# Tuning a nanobody against a tyrosine-type recombinase/integrase

The target is a tyrosine-type recombinase/integrase from Microcoleaceae, possibly a single domain of it.

Target sequence: MVNCRGGRLTNLELRDREYLLESEITRLLTATKANKDSFLATRNYLIILLSYRHGLRISELIGLKWEQVELEEARIHIKRLKGSNSGVHPMAADECRYCSKLRSRQPTKSPWIFTSRTGLALTRDGVTKALAAVCAIAKLEIPFHHHMLRHSCGYALAAKGTDTRLIQEYLGHREIKHTVVYTALDPARFKTLWEK

Starting nanobody, numbered sequentially along the chain: QVQLQESGGGLVQAGGSLRLSCTYSGQTYSILYLGWFRQAPGKERETVATIAVGNDATQYADAVKGRFTISRDNAKDTVYLEMNSLKPEDTAVYYCASIRLGRSSELRYNWGQGTQVTVSS

A model of the two together, with the target as the first chain:
């Protein structure tokens, strides 16, 4: 990672950052696989993956329902918090694959994507505890909290040079300083955001 | 914080050219985009052009496409706006800004003080 002059970040800048590098996201994802319970491993992997790729707030994550996911169309309907704009995002192949795995591995049928083993939707505390266990294995250089995944989404897209207006729309922000047209989102304009 | 200072504004005839410069300093490690914005009297500030620090990808307002070019000199911590084929409607105060993302990835700006560009017919 480089600063605006093309140089490496200082040790202080690395310790104070509020987002994760792509390599750190990968370390978290890999760390989930250490859980011997295949349901929990798959669930925790998808918590991190979807939160990162779609910029989810923890309340948006725990409220995700299977009805929001269209695997055959490879798209997900993101319901944002009140005051933010909801939208439809494309899903990558790994996201679709892990959704299928999680659904087949859930011990109890549930309308919610992220549940305990008994089928109850996870609470904020439940997500926090699950991610703390993953973080302990990943051994990241900085503290990790779920909210950093949404910030990491924005940073990753910015690092790719994505238009600032498109980033704000993808994350559901209403533009405060510029005229904004609120229309139904066409997921086609987001299709290349995560391509290399 | 990031400090920004514009220069190069002035009076120019329609059809003419002008080059704006903006130097920035301070906590520059957080800058993700640099941009030029403008505000005409009685109007809201609007985006003119942005450049991404990570890969120099550029975006332009429709009204200036093909006429204006944003660029930067990484070694000098300077961003430029080359304005060609100027029109009277380009008359405005031009602001340089740095753009970062807040904790919810909302846009956060640091602004320069602005430089006046006046295009006479």
């Amino acid at each position: 990672m480089v600063n605006c002059r093309g140089g490496r970040l200082t040790n202080l800048e690395l310790r104070d950052r509020e987002y994760l590098l792509e390599s750190e996201i990968t370390r978290l994802l890999t760390a989930t696989k250490a859980n011997k319970d295949s349901f929990l491993a798959t669930r925790n992997y998808l918590i991190i993956l979807l939160s990162y790729r779609h910029g989810l707030r923890i309340s948006e994550l725990i409220g995700l329902k299977w009805e929001q996911v269209e695997l055959e169309e490879a798209r997900i309907h993101i319901k944002r918090l009140k005051g933010s704009n909801s939208g439809v995002h494309p899903m990558a192949a790994d996201e679709c694959r892990y959704c299928s795995k999680l659904r087949s591995r859930q011990p109890t049928k549930s309308p919610w994507i992220f549940t305990s083993r008994t089928g109850l939707a996870l609470t904020r505390d439940g997500v926090t505890k699950a991610l703390a266990a993953v973080c302990a294995i990943a051994k990241l250089e900085i503290p990790f909290h779920h909210h950093m995944l949404r910030h990491s989404c924005g940073y990753a897209l910015a690092a790719k040079g994505t238009d600032t207006r498109l980033i704000q729309e993808y994350l559901g922000h209403r533009e405060i300083k510029h005229t904004v047209v609120y229309t139904a989102l066409d997921p086609a304009r987001f299709k290349t955001l995560w391509e290399k | 914080q990031v400090q920004l200072q514009e220069s190069g504004g002035g009076l120019v005839q329609a059809g003419g050219s002008l080059r704006l410069s903006c130097t920035y300093s301070g906590q520059t490690y957080s800058i993700l985009y640099l941009g030029w914005f403008r505000q005409a009297p009685g109007k809201e500030r609007e985006t003119v052009a942005t450049i991404a620090v990570g890969n120099d990808a550029t975006q332009y307002a429709d009204a200036v496409k093909g006429r204006f070019t944003i660029s930067r000199d990484n070694a000098k911590d300077t961003v430029y706006l080359e304005m060609n084929s100027l029109k009277p409607e380009d008359t405005a105060v031009y602001y340089c800004a740095s753009i970062r993302l807040g904790r919810s990835s909302e846009l956060r700006y640091n602004w320069g003080q602005g430089t006046q560009v006046t295009v006479s017919s």

Every structure and every effect on binding described here is a computed prediction, not a measurement.

## 1. L32I

If we introduce L32I into the starting nanobody, our first reference, does binding go down? Yes, predicted binding drops.

In CDR1, both leucine and isoleucine rest against target Y155 and A158, so the local contacts do not explain the drop. Elsewhere, binder S30 gains a backbone hydrogen bond to target Y155, while binder A57 and R103 lose touch with target G161 and H147, respectively.

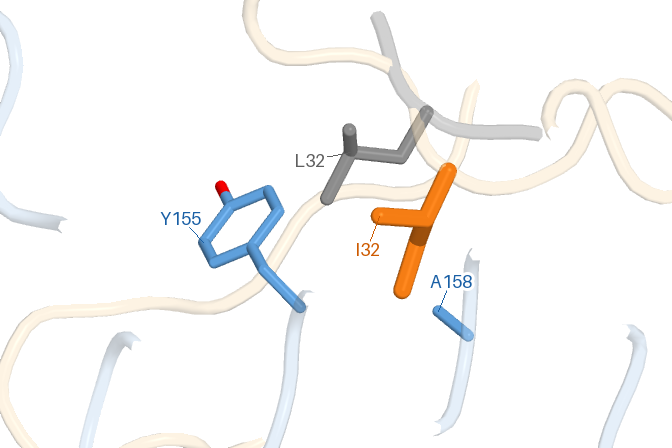
L32I beside target Y155 and A158, with the old side chain gray, the new one orange and target residues blue. Dashes in these pictures mark polar contacts in a single prediction; the text follows the consensus of the predictions, so the two can differ.

## 2. N55E

Can N55E be regarded as beneficial for engaging the target? No, it is predicted to be strongly detrimental.

N55 in CDR2 hydrogen-bonds to the backbone of target K160. Glutamate instead lies against target A159 and K160, with a backbone-to-backbone bond to A159. Its side chain cannot donate a hydrogen bond as asparagine does, but binder R103 also loses its links to target E18 and H147, so the cause is uncertain.

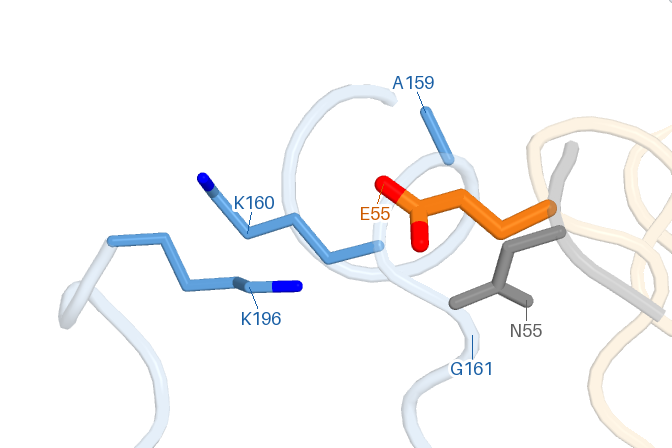
N55E with target A159, K160 and G161.

## 3. L101W

For the L101W mutant, in which direction does binding move? Downward: modelled binding deteriorates.

L101 in CDR3 sits against target G154 and Y155. Tryptophan also reaches target A158, I167 and Q168 and bonds to the G154 backbone. However, binder G102 and S104 lose backbone hydrogen bonds to target H151 and R150, respectively. The large ring may gain its contacts by displacing the rest of the loop.

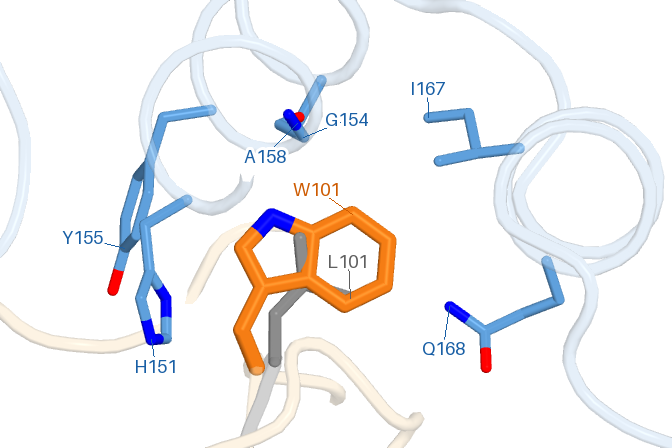
L101W with target G154, Y155, A158, I167 and Q168.

## 4. Y33F and N55S

What consequence do Y33F and N55S have for binding? It is predicted to become weaker.

In CDR1, F33 keeps tyrosine's contacts with target A158 and T164 and adds I167, but loses the hydrogen bond to the target T162 backbone. Binder S55 bonds to the backbone of target A159 instead of K160, and binder R103 again releases target E18 and H147. Neither substitution can be blamed alone.

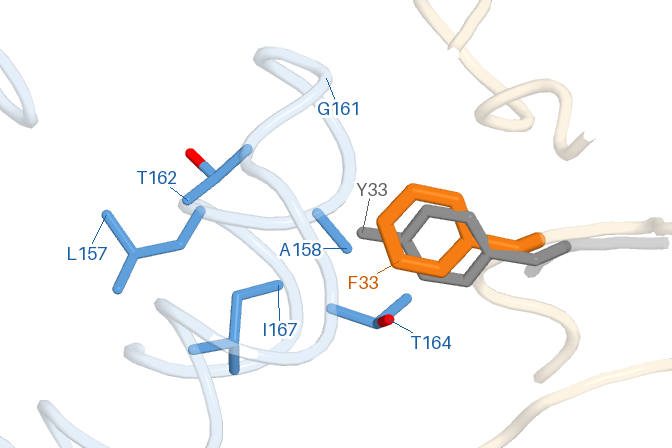
Y33F with target A158, T162, T164 and I167.

## 5. Y33V and A52H

Is binding diminished in the mutant with Y33V and A52H? Yes, predicted binding is greatly diminished.

In the reference, Y33 covers target A158 and T164, and A52 in CDR2 meets target G161. The mutant cannot be placed reliably on the target, so its contacts are unknown. Valine may leave a gap, or histidine may crowd a close approach.

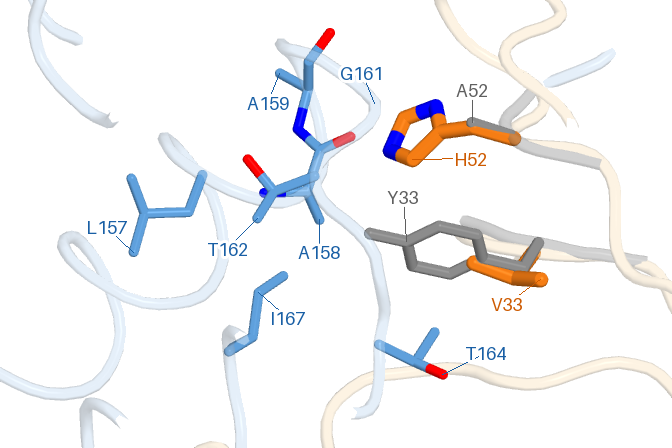
Y33V and A52H overlaid on the reference pose, near target A158, G161 and T164.

## 6. L32M and S105A

If we introduce L32M and S105A, does binding go down? No, predicted binding goes up, and this mutant becomes the reference.

Binder M32 keeps leucine's partners, target Y155 and A158. In CDR3, A105 trades serine's hydrogen bond to the target R150 backbone for packing against that residue, and its own backbone now bonds to target H173 as well as Q168.

The pose also shifts. Binder Y29 moves from target E13 to R17 and Y19, binder S30 bonds to target Y155, and binder R103 loses its salt bridge to target E18. The gain belongs to the pair of substitutions.

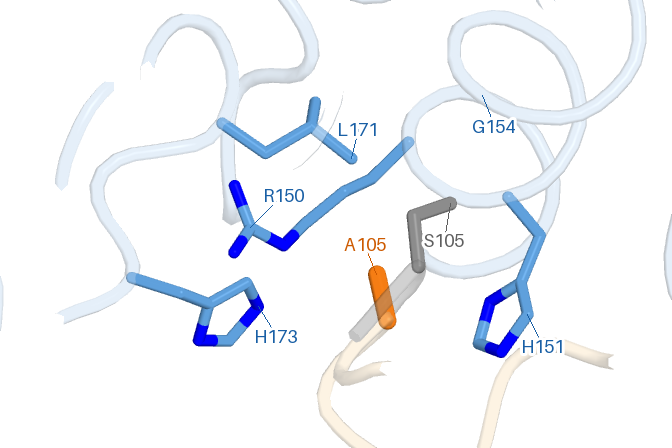
S105A with target R150, H151 and H173.

## 7. G54Y and R100E

Can G54Y with R100E be regarded as beneficial? No, the pair is computed to be highly detrimental.

G54 in CDR2 only grazes target A159, whereas tyrosine presses against it, and neighbouring binder N55 loses its hold on target K160. In CDR3, position 100 merely brushes target Y155 before and after. Either the added bulk or the charge reversal could be responsible.

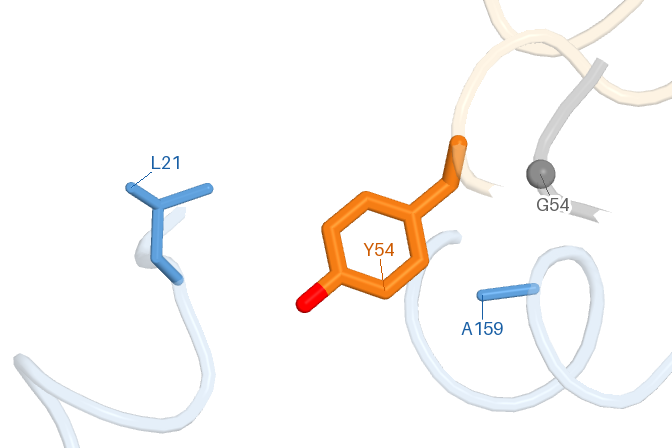
G54Y with target L21 and A159.

## 8. S104D

For the S104D mutant, which way does binding move? Upward: predicted binding improves, and S104D joins the reference.

S104 in CDR3 holds target R150 and H173 through backbone hydrogen bonds. Aspartate keeps these, nestles against H173 and adds salt bridges to target R57 and R150. Binder R103 also gains a backbone bond to target H151. Placing a negative charge beside these arginines probably explains the gain.

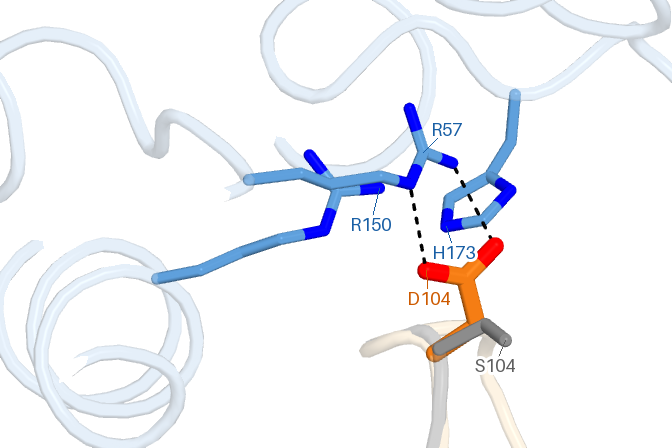
S104D with target R57, R150 and H173.

## 9. D104Y and L107H

What do D104Y and L107H do to binding? It is predicted to become much weaker.

Binder Y104 retains the backbone bonds but forfeits the salt bridges to target R57 and R150. Further along CDR3, H107 preserves leucine's contacts with target T164 and Q168 and adds a hydrogen bond to Q168. The lost charge is a plausible cause, though histidine may contribute.

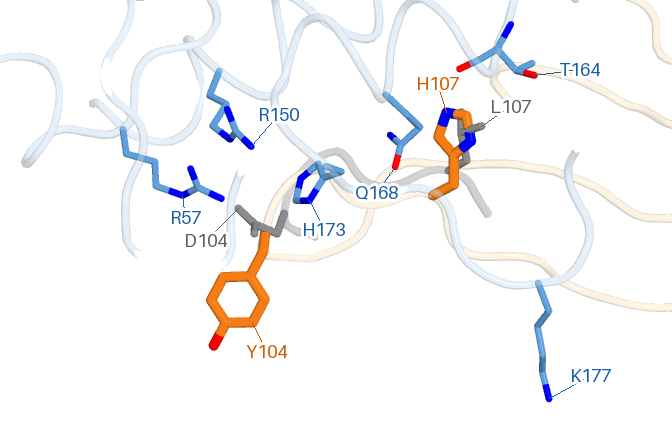
D104Y and L107H with target R57, R150, T164 and Q168.

## 10. Y29K and Y33K

Is binding diminished with Y29K and Y33K? No, predicted binding is about the same, and the reference stays as it is.

The pose shifts. In CDR1, K29 still touches target D16 but gives up tyrosine's contacts with R17 and Y19. Binder K33 keeps the contact with target A158 and the bond to the T162 backbone, and hydrogen-bonds to T164. Lysine's long chain and polar tip may partly imitate tyrosine, or the substitutions may offset each other.

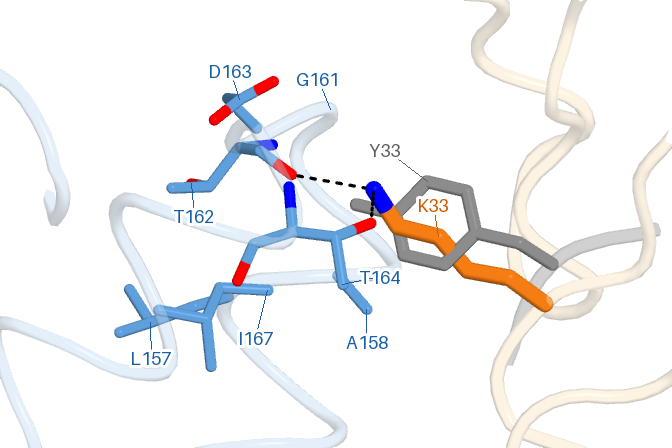
Y33K with target A158, T162 and T164.

## 11. A105Q

If we introduce A105Q, does binding go down? Yes, modelled binding drops sharply.

Glutamine keeps alanine's contacts, leans on target H173 and hydrogen-bonds to target H151. Meanwhile, binder G102 and R103 lose their backbone bonds to that same H151, and binder D104 loses its salt bridge to target R57. The longer side chain appears to disturb its neighbours, and a restored bridge from binder R103 to target E18 does not compensate.

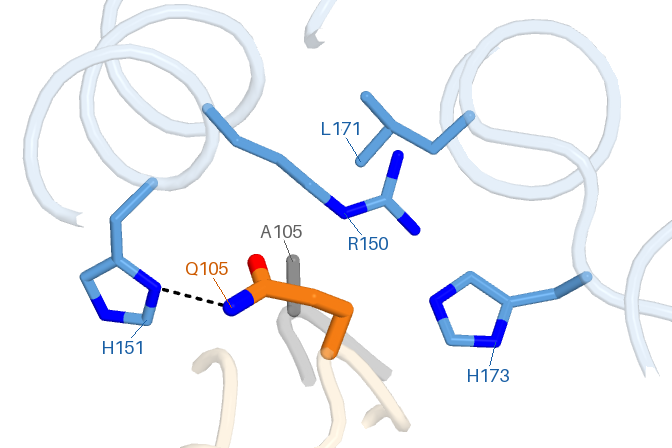
A105Q with target R150, H151, L171 and H173.

## 12. Y33T and L107R

Can Y33T with L107R be considered helpful for engaging the target? No, the predicted effect is severely detrimental.

In the reference, Y33 and L107 both lie against target T164. No dependable pose emerges for the mutant. Removing the ring while adding a charge may spoil this shared packing, but there are no contacts to confirm it.

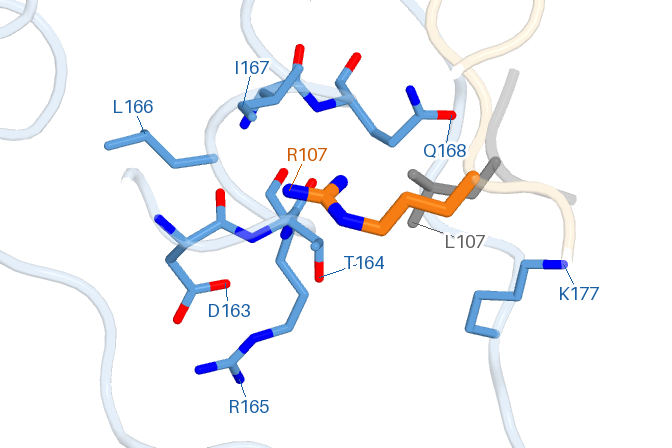
L107R overlaid on the reference pose, near target T164, R165 and Q168.

## 13. D104L and L107R

For the mutant with D104L and L107R, which way does binding move? Downward: computed binding deteriorates greatly.

Again the nanobody's placement is uncertain. Leucine cannot form aspartate's salt bridges to target R57 and R150, and arginine replaces a hydrophobic contact with target T164 and Q168. Both mutants carrying L107R fare badly, but neither isolates it.

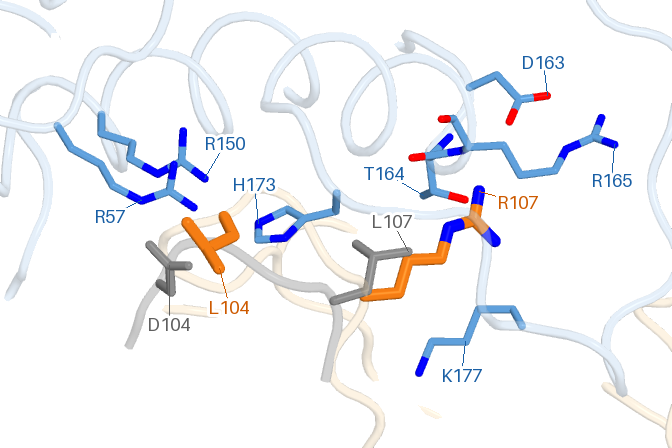
D104L and L107R overlaid on the reference pose, near target R57, R150 and T164.

## 14. Y29R and D104G

What consequence do Y29R and D104G have for binding? It is expected to become far weaker.

Where tyrosine lay against target D16 and R17, binder R29 forms a salt bridge with the first but brings like charge near the second. Binder G104 loses its salt bridges and keeps only the backbone bond to target H173, while binder L107 parts from target T164. Repulsion and a looser CDR3 could both contribute.

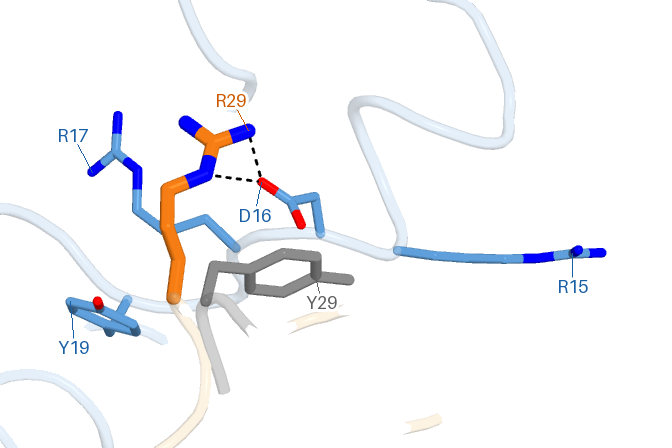
Y29R with target D16, R17 and Y19.

## 15. Y33F and N55G

Is binding diminished with Y33F and N55G? No, predicted binding is enhanced, and both substitutions enter the reference.

Binder F33 again exchanges the bond to target T162 for contact with I167. Binder G55 gives up asparagine's bonds to the target A159 and K160 backbones and only skims A159. Nearby in CDR2, Q59 gains a hydrogen bond to the target G161 backbone and contact with D163.

Glycine's flexibility may let CDR2 settle differently. Y33F fares worse with N55S, but against an earlier reference, so the comparison does not isolate glycine.

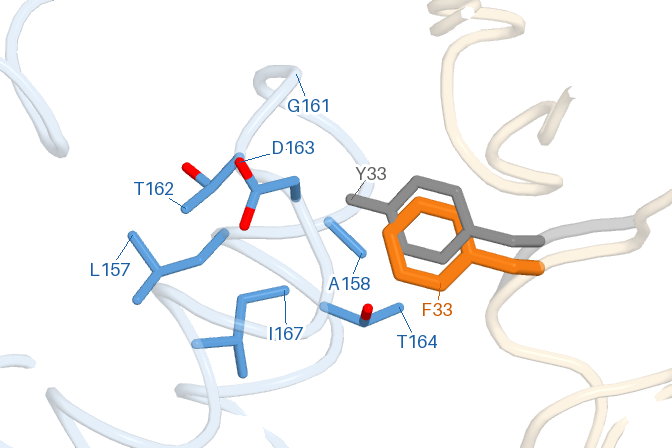
Y33F with target A158, T162, T164 and I167.

## 16. Q59S and A105H

If we introduce Q59S and A105H, does binding go down? Yes, predicted binding falls steeply.

The shorter S59 loses glutamine's contacts with target G161 and D163 and finds no lasting replacement. Binder H105 hydrogen-bonds to target R150 and touches H151, but lacks alanine's backbone bond to Q168. Binder D104 loses its salt bridge to target R57 and its backbone bond to R150. This resembles the suspected crowding by A105Q, although Q59S may share the blame.

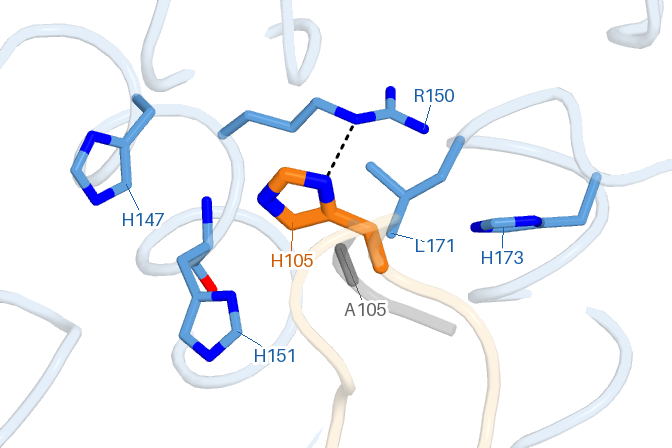
A105H with target R150, H151 and H173.

## What this target wants from a binder

The best design overall is mutant 15, carrying L32M, Y33F, N55G, S104D and S105A. It is predicted to bind far better than the starting nanobody, with a confidently modelled interface.

Final sequence: QVQLQESGGGLVQAGGSLRLSCTYSGQTYSIMFLGWFRQAPGKERETVATIAVGGDATQYADAVKGRFTISRDNAKDTVYLEMNSLKPEDTAVYYCASIRLGRDAELRYNWGQGTQVTVSS

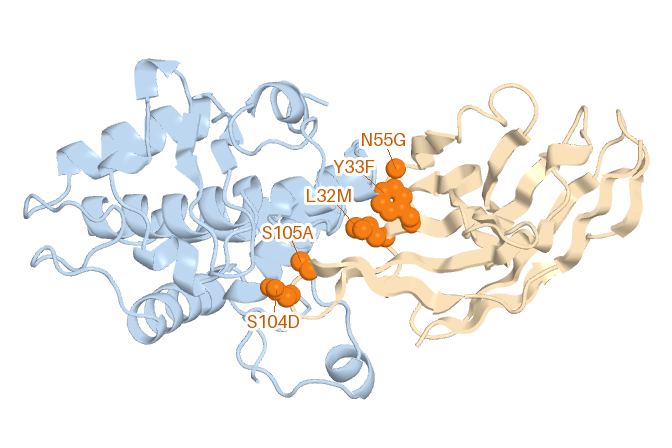
The final complex, with the target pale blue, the binder pale orange and side chains that differ from the start as orange spheres.

The predictions favor a CDR3 whose backbone hydrogen-bonds to target R150, H151, Q168 and H173. The clearest side-chain preference is aspartate at binder position 104, facing target R57 and R150. Around it, they favor a small residue such as alanine at binder position 105, with leucine retained at 101 and 107.

In CDR1, the favored design sets M32 against target Y155 and A158, F33 against target A158, T164 and I167, and Y29 against target D16 and R17. Lysines at binder positions 29 and 33 are tolerated together. In CDR2, it combines glycine at 55 with a glutamine at 59 that reaches target G161 and D163. The support for M32 with A105, and for F33 with G55, comes only as pairs.

The predictions argue against bulk at binder position 105, tryptophan at 101, glutamate at 55 and isoleucine at 32. Paired substitutions also suggest avoiding loss of the charge at 104, short branched residues at 33 and arginine at 107. A side chain's extra contacts appear to be worth little when they cost the surrounding loop its hydrogen bonds and salt bridges.